The starting design was a 119-residue nanobody that sat against a mostly helical surface of its target, a bAvd-like domain-containing protein. All structures and changes in binding described here were predicted by computer, and none was measured.

Target sequence: MEGKQDELFTGPTLQKIEDMMEYAYPVLQQFPKSEKFAMAADIKLVMDVMLEKAVEAQKKYFKKTTLQELDIANTKLQHYLRVAFRLRFVSMHKYEVWSKQLVEIGKLLGSWLNTVKANSKT

Starting nanobody: EVQLLESGGGEVQPGGSLRLSCAASGFTFSDYNMSWYRQAPGKQREWVSVILTSGSTVYAESVKGRFTISRDNAKNTLYLQMSSLRAEDTAVYYCAKGRGPGDLIPGYWGQGTLVTVKP

In silico complex, binder last:
Amino acid sequence: MEGKQDELFTGPTLQKIEDMMEYAYPVLQQFPKSEKFAMAADIKLVMDVMLEKAVEAQKKYFKKTTLQELDIANTKLQHYLRVAFRLRFVSMHKYEVWSKQLVEIGKLLGSWLNTVKANSKT
Amino acid sequence: EVQLLESGGGEVQPGGSLRLSCAASGFTFSDYNMSWYRQAPGKQREWVSVILTSGSTVYAESVKGRFTISRDNAKNTLYLQMSSLRAEDTAVYYCAKGRGPGDLIPGYWGQGTLVTVKP
């Protein structure tokens, strides 16, 4: 018998987002105390949107808009991280590690979006 | 008919290396993202790595730096080079094909190949 689909709770996109969040939270704790309820909080909200949209994309049949919103959130987070680096809230090493994870998520999203754009009527 | 046949599993000491292969047939191999999953006894199947049609590779953090996914489109074969193996890598390893081109959700699975890392 050919293998059948097994939609694990954590596919590659959701897994990478969770792994990214596990890295990000300790880094955010290193932000200036004044940013706890400002940029650090705003970044956490973007990560929450990414998690939400990844879960939605795994459960929904029609997911083009959900994946687009996820891709936008991922891009927004990349820009926040670049600003945080320029403001010296995050070290060069931590910026490079965190940025690479976001780029990897973007590659997965790009691949997934190509599927829905090429074949989707909605 | 889509067929995926894994091979290359076996017993290995901690720190050792293995190379897994997955022979694919029944579809245009180069059009699909291909991935490896693994399942340890009593645990859920977990994603290990994916190689995209673009050639880009993405890894679970637990294997990053130790495992390398690759493909040979001329031979319709997917590979997983595993190094610095640990006891927690013990699992049945599965080759997976996406449901459609560009899709990351598995639609087809192989029968699996067992990797045992002896304590």

Residues are numbered sequentially along each chain, not by an antibody scheme. The binder's CDR3 lay against target P12, L108, W112 and T115, while CDR1 and CDR2 both met target S111. From the framework, W47 rested on target P12, Q15 and K16, and E61 and K64 formed salt bridges with target K16 and E104, respectively. Each round edited the best design so far, called the template.

Round 1 tested L52F/G102I/G107L. L52 had rested on target S111, the G102 backbone had hydrogen-bonded to target S111 and T115, and G107 had lacked a steady contact. The variant ranked far lower. It could not be placed reliably on the target, so no contacts explained the drop.

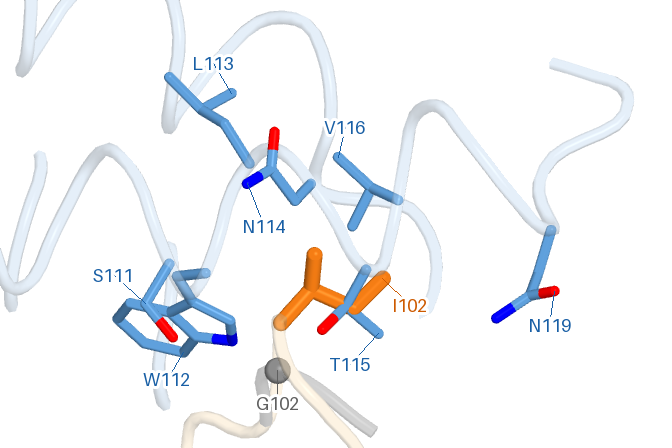
G102I laid onto the earlier pose near target S111, W112 and T115, with the old side chain gray, the new one orange and target residues blue. Each close-up shows one of several predicted models, with close polar atoms joined by dashes; the text goes by what most predictions agree on, which may be fewer bonds.

Round 2 introduced N33D/I105M. In CDR1, N33 had hydrogen-bonded to target S111, and in CDR3, I105 had touched target W112. This design ranked higher and became the template. D33 kept the hydrogen bond, M105 reached target F9 and Q58 as well as W112, and binder R99 no longer lay near the similarly charged target K63. Broader packing or less repulsion may have helped, but neither edit was tested alone.

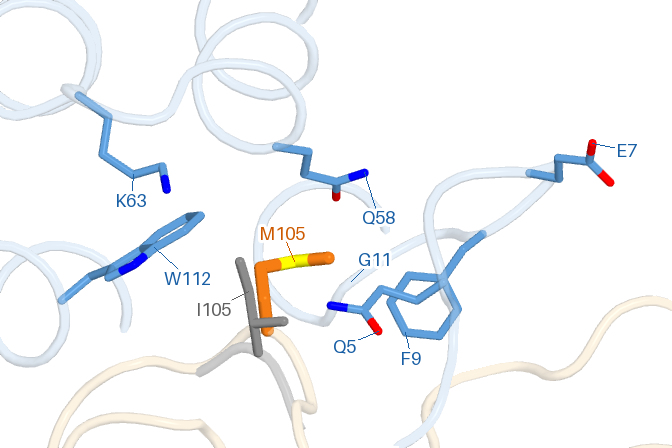
I105M with target F9, Q58 and W112.

Round 3 combined L52Q/G102S/M105V. L52 had lain against target K107 and S111, the G102 backbone had bonded to target T115, and M105 had spanned target F9, Q58 and W112. The result ranked far below the template. Q52 hydrogen-bonded to its predecessor's partners and S102 kept the backbone bond, but V105 made no steady contact. Lost packing at the shorter valine was one plausible cause.

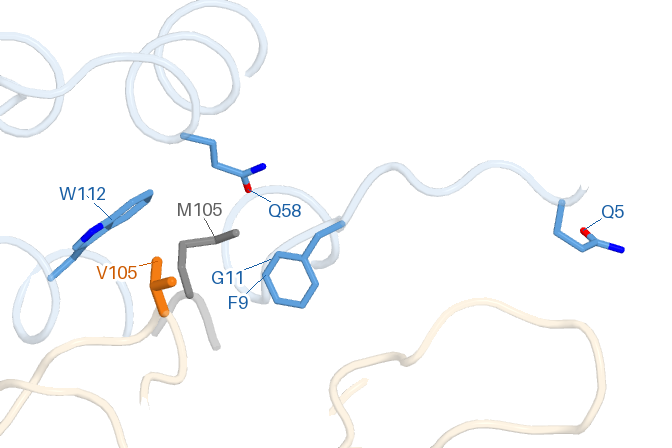
M105V beside target F9, Q58 and W112.

Round 4 made V58F/G102L/P106T. V58 in CDR2 had touched target K16 and L108, G102 had bonded to target T115, and P106 had rested on target F9. The variant ranked lower. The binder shifted, with F58 against target E104, K107 and L108, L102 against target W112, and T106 without a steady partner. The added bulk may have displaced the loop and cost its bond to target T115.

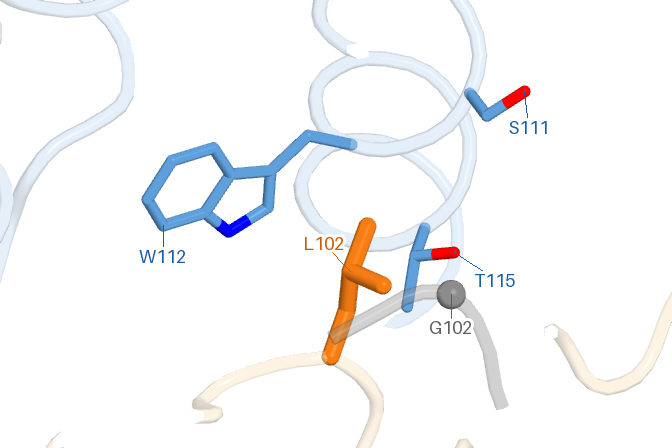
G102L with target S111, W112 and T115.

In round 5, P106Q alone replaced the proline that touched target F9. The ranking was essentially unchanged, and the template was kept. Q106 had no steady contact, but in a shifted pose binder P101 met target F9 and binder R99 reached target S111 and W112. These gains may have offset the contacts lost along CDR3.

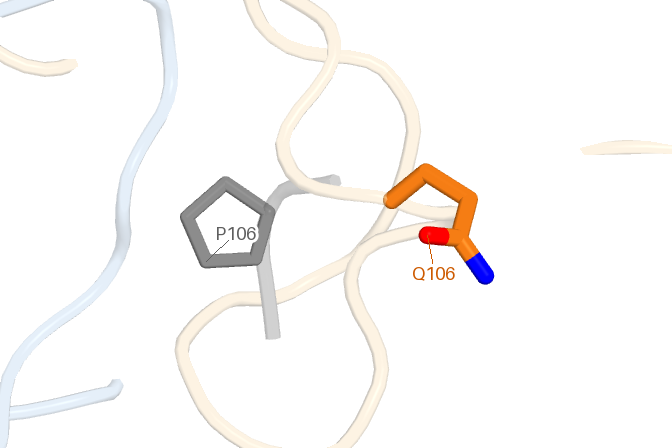
P106Q, with the old binder laid onto the new pose and no target residue close enough to draw.

Round 6 tested G102M, at the glycine whose backbone bonded to target T115. It ranked lower. M102 kept that bond and lay against target N114 and T115, but binder M105 lost target W112. A long nonpolar side chain beside polar residues perhaps offered too little to repay that loss.

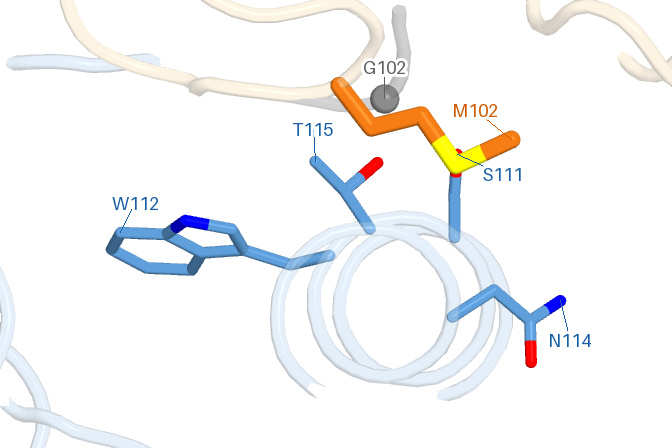
G102M near target W112, N114 and T115.

Round 7 brought L104D, at a CDR3 leucine that had touched target P12 and L108. The edit ranked higher and was carried forward. D104 sat against target P12 and W112 and hydrogen-bonded to both the backbone and side chain of target T13. Because T13 lay near the start of a helix, where backbone NH groups often lack partners, the carboxylate probably supplied a cap that leucine could not.

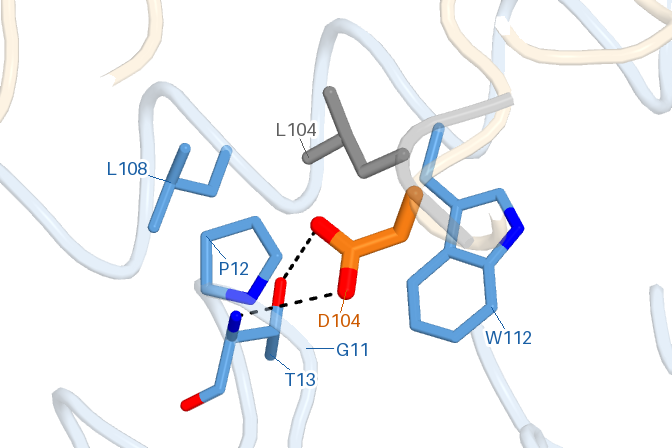
L104D with target P12, T13, L108 and W112.

Round 8 tried G102Q, where the glycine backbone now bonded to target W112 and T115. The variant ranked about level with the template and was not adopted. Q102 retained the bond to target T115 and touched target S111 and N114. Its polar amide may have suited these neighbours without adding much.

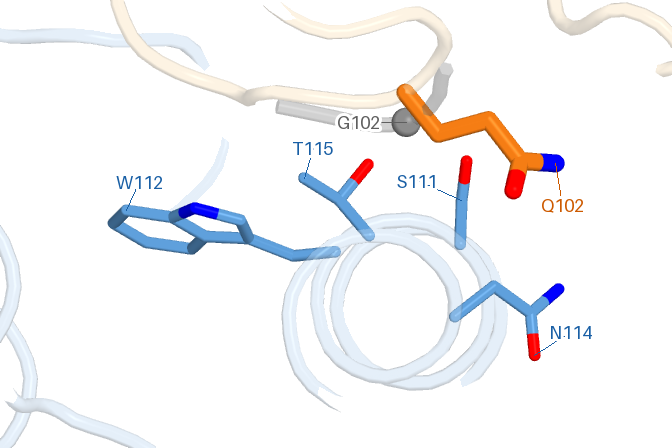
G102Q beside target S111, N114 and T115.

Round 9 applied G102N/D104L/M105I. G102 had bonded to target W112 and T115, D104 had bonded to target T13, and M105 had covered target F9, Q58 and W112. A lower ranking followed. N102 made backbone bonds to target S111 and T115, L104 touched only target L108, and I105 merely grazed target F9 and W112. Losing the bonds to target T13 likely contributed.

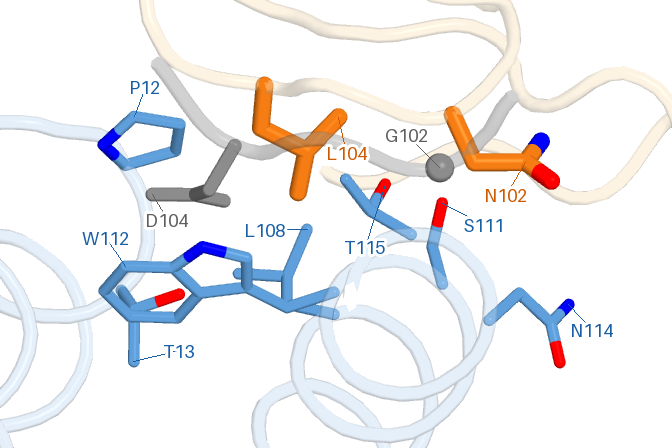
D104L and G102N with target T13, L108, S111 and T115.

Round 10 tested D33G/G100Y/D103W. D33 had hydrogen-bonded to target S111, G100 had brushed target T115, and D103 had bonded to target W112 and T115. This combination ranked far lower. G33 had no steady contact, Y100 still only brushed target T115, and W103 leaned on target W112 without hydrogen bonding. The aromatic rings apparently did not replace the lost polar contacts, though no single edit could be blamed.

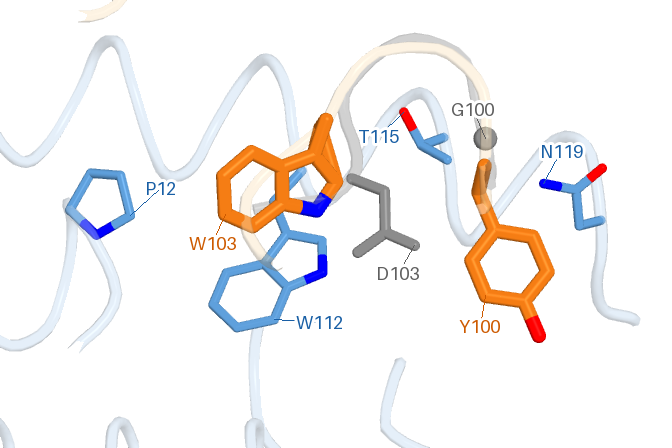
D103W and G100Y near target W112, T115 and N119.

Round 11 introduced V58Y/D103V/D104Y. V58 had touched target K16, E104 and L108, while the two aspartates had between them bonded to target T13, W112 and T115. The design ranked far below the template. No dependable pose emerged, so crowding by the tyrosines and loss of hydrogen bonds remained conjectures.

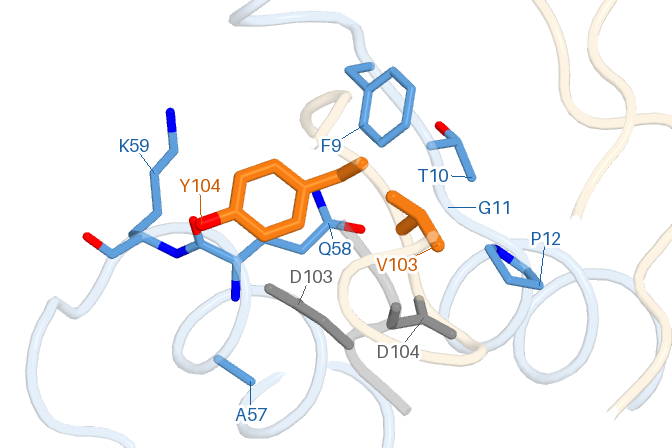
D104Y and D103V laid onto the earlier pose, near target F9, P12 and Q58.

Round 12 combined Y59D/G100N/D104I. The Y59 backbone had bonded to target K16, G100 had grazed target T115, and D104 had bonded to target T13. The variant ranked lower. D59 kept the backbone bond and N100 lightly touched target T115 and N119. I104 rested on target L108 and W112 without bonding to T13, which again suggested a cost for removing the aspartate.

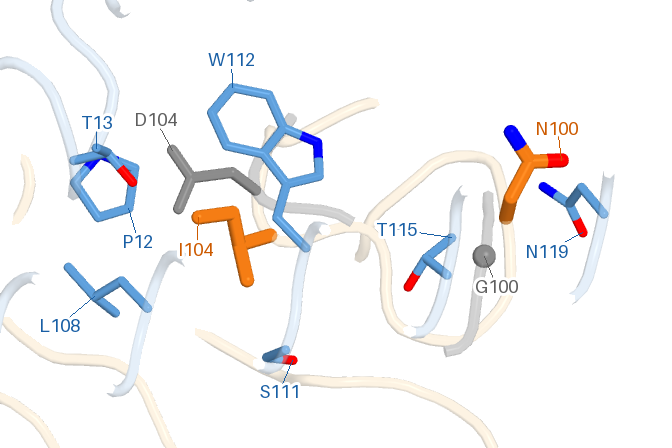
D104I and G100N with target T13, L108, W112 and N119.

Round 13 made G102L alone, at the glycine bonded to target W112 and T115. It ranked below the template. The binder moved, and L102 instead touched target Y61 and made a backbone bond to target K63. As with methionine, a large nonpolar side chain here seemed to unsettle CDR3.

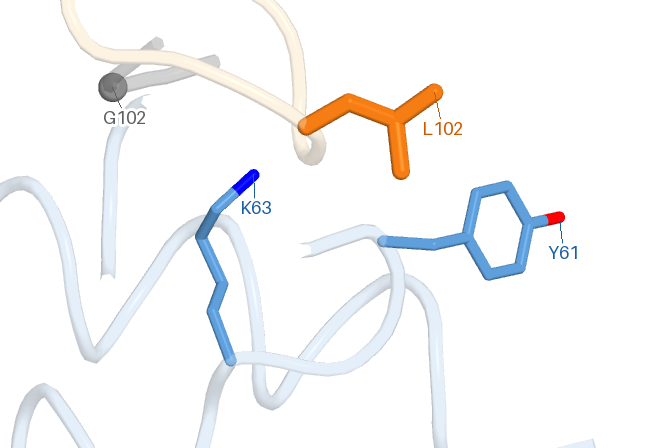
G102L near target Y61 and K63, with the old binder laid onto the new pose.

In round 14, D104P replaced the aspartate that touched target P12 and W112 and bonded to target T13. The ranking was lower. P104 preserved the packing but neither hydrogen bond, supporting a role for those bonds, although proline may also have constrained the loop.

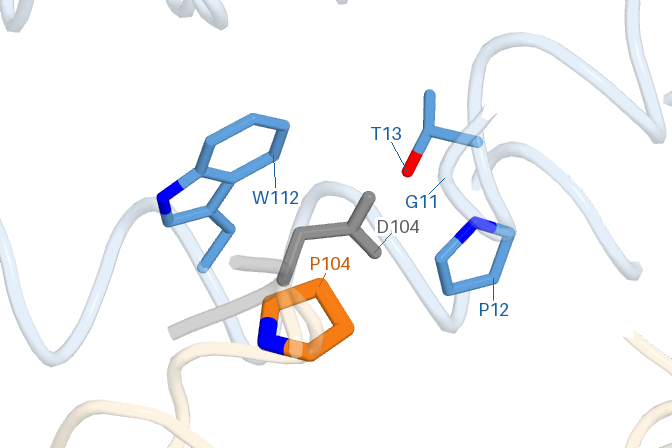
D104P with target P12, T13 and W112.

Round 15 tested T53S/G100A/M105I. T53 in CDR2 had lacked a steady contact, G100 had brushed target T115, and M105 had lain against target F9, Q58 and W112. The variant ranked higher and became the template. S53 also lacked a steady partner, A100 grazed target T115 and N119, and I105 kept methionine's partners, while binder D103 lost its hydrogen bonds to the target. The contacts did not explain the gain.

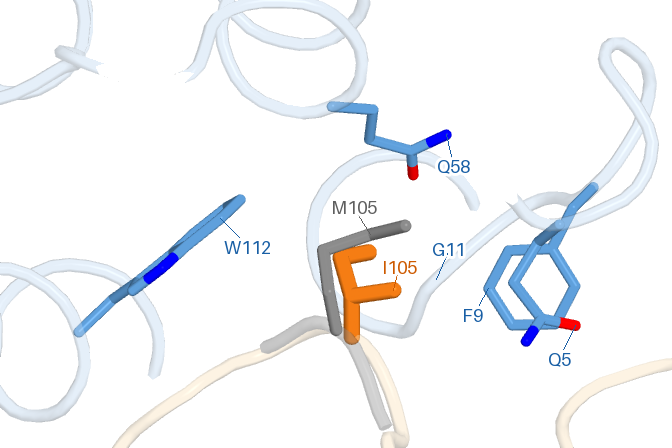
M105I beside target F9, Q58 and W112.

The round 15 design was the best overall, ranking far higher than the start with a confidently predicted interface. It carried N33D/T53S/G100A/L104D, position 105 having returned to isoleucine.

Final nanobody: EVQLLESGGGEVQPGGSLRLSCAASGFTFSDYDMSWYRQAPGKQREWVSVILSSGSTVYAESVKGRFTISRDNAKNTLYLQMSSLRAEDTAVYYCAKGRAPGDDIPGYWGQGTLVTVKP

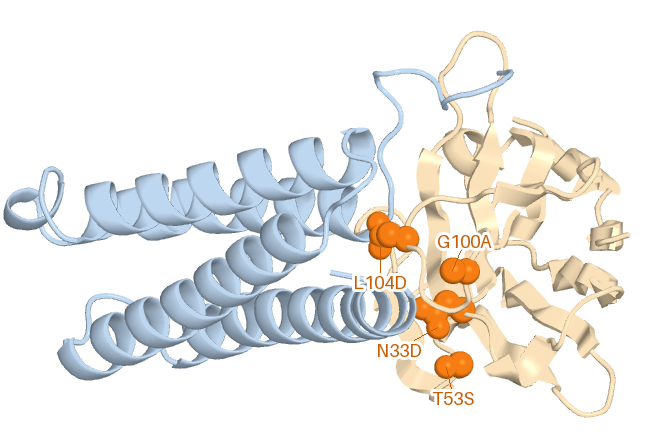
The whole final complex, with the target pale blue, the binder pale orange and side chains that differ from the start as orange spheres.

Against this target, the predictions most clearly favored aspartate at binder position 104, hydrogen-bonded to target T13. They also favored isoleucine or methionine at binder 105, against target F9, Q58 and W112, and, less certainly, a hydrogen-bonding side chain at binder 33 facing target S111. Binder W47, E61 and K64 supplied framework packing and salt bridges but were never varied. Binder position 102 suited glycine, with its backbone bonded to target T115, and tolerated glutamine. The changes to avoid in the binder were leucine or methionine at 102 and nonpolar residues at 104. Aromatic replacements for binder L52, V58 or D103, and valine at 105, also appeared only in lower-ranked designs, though always alongside other edits.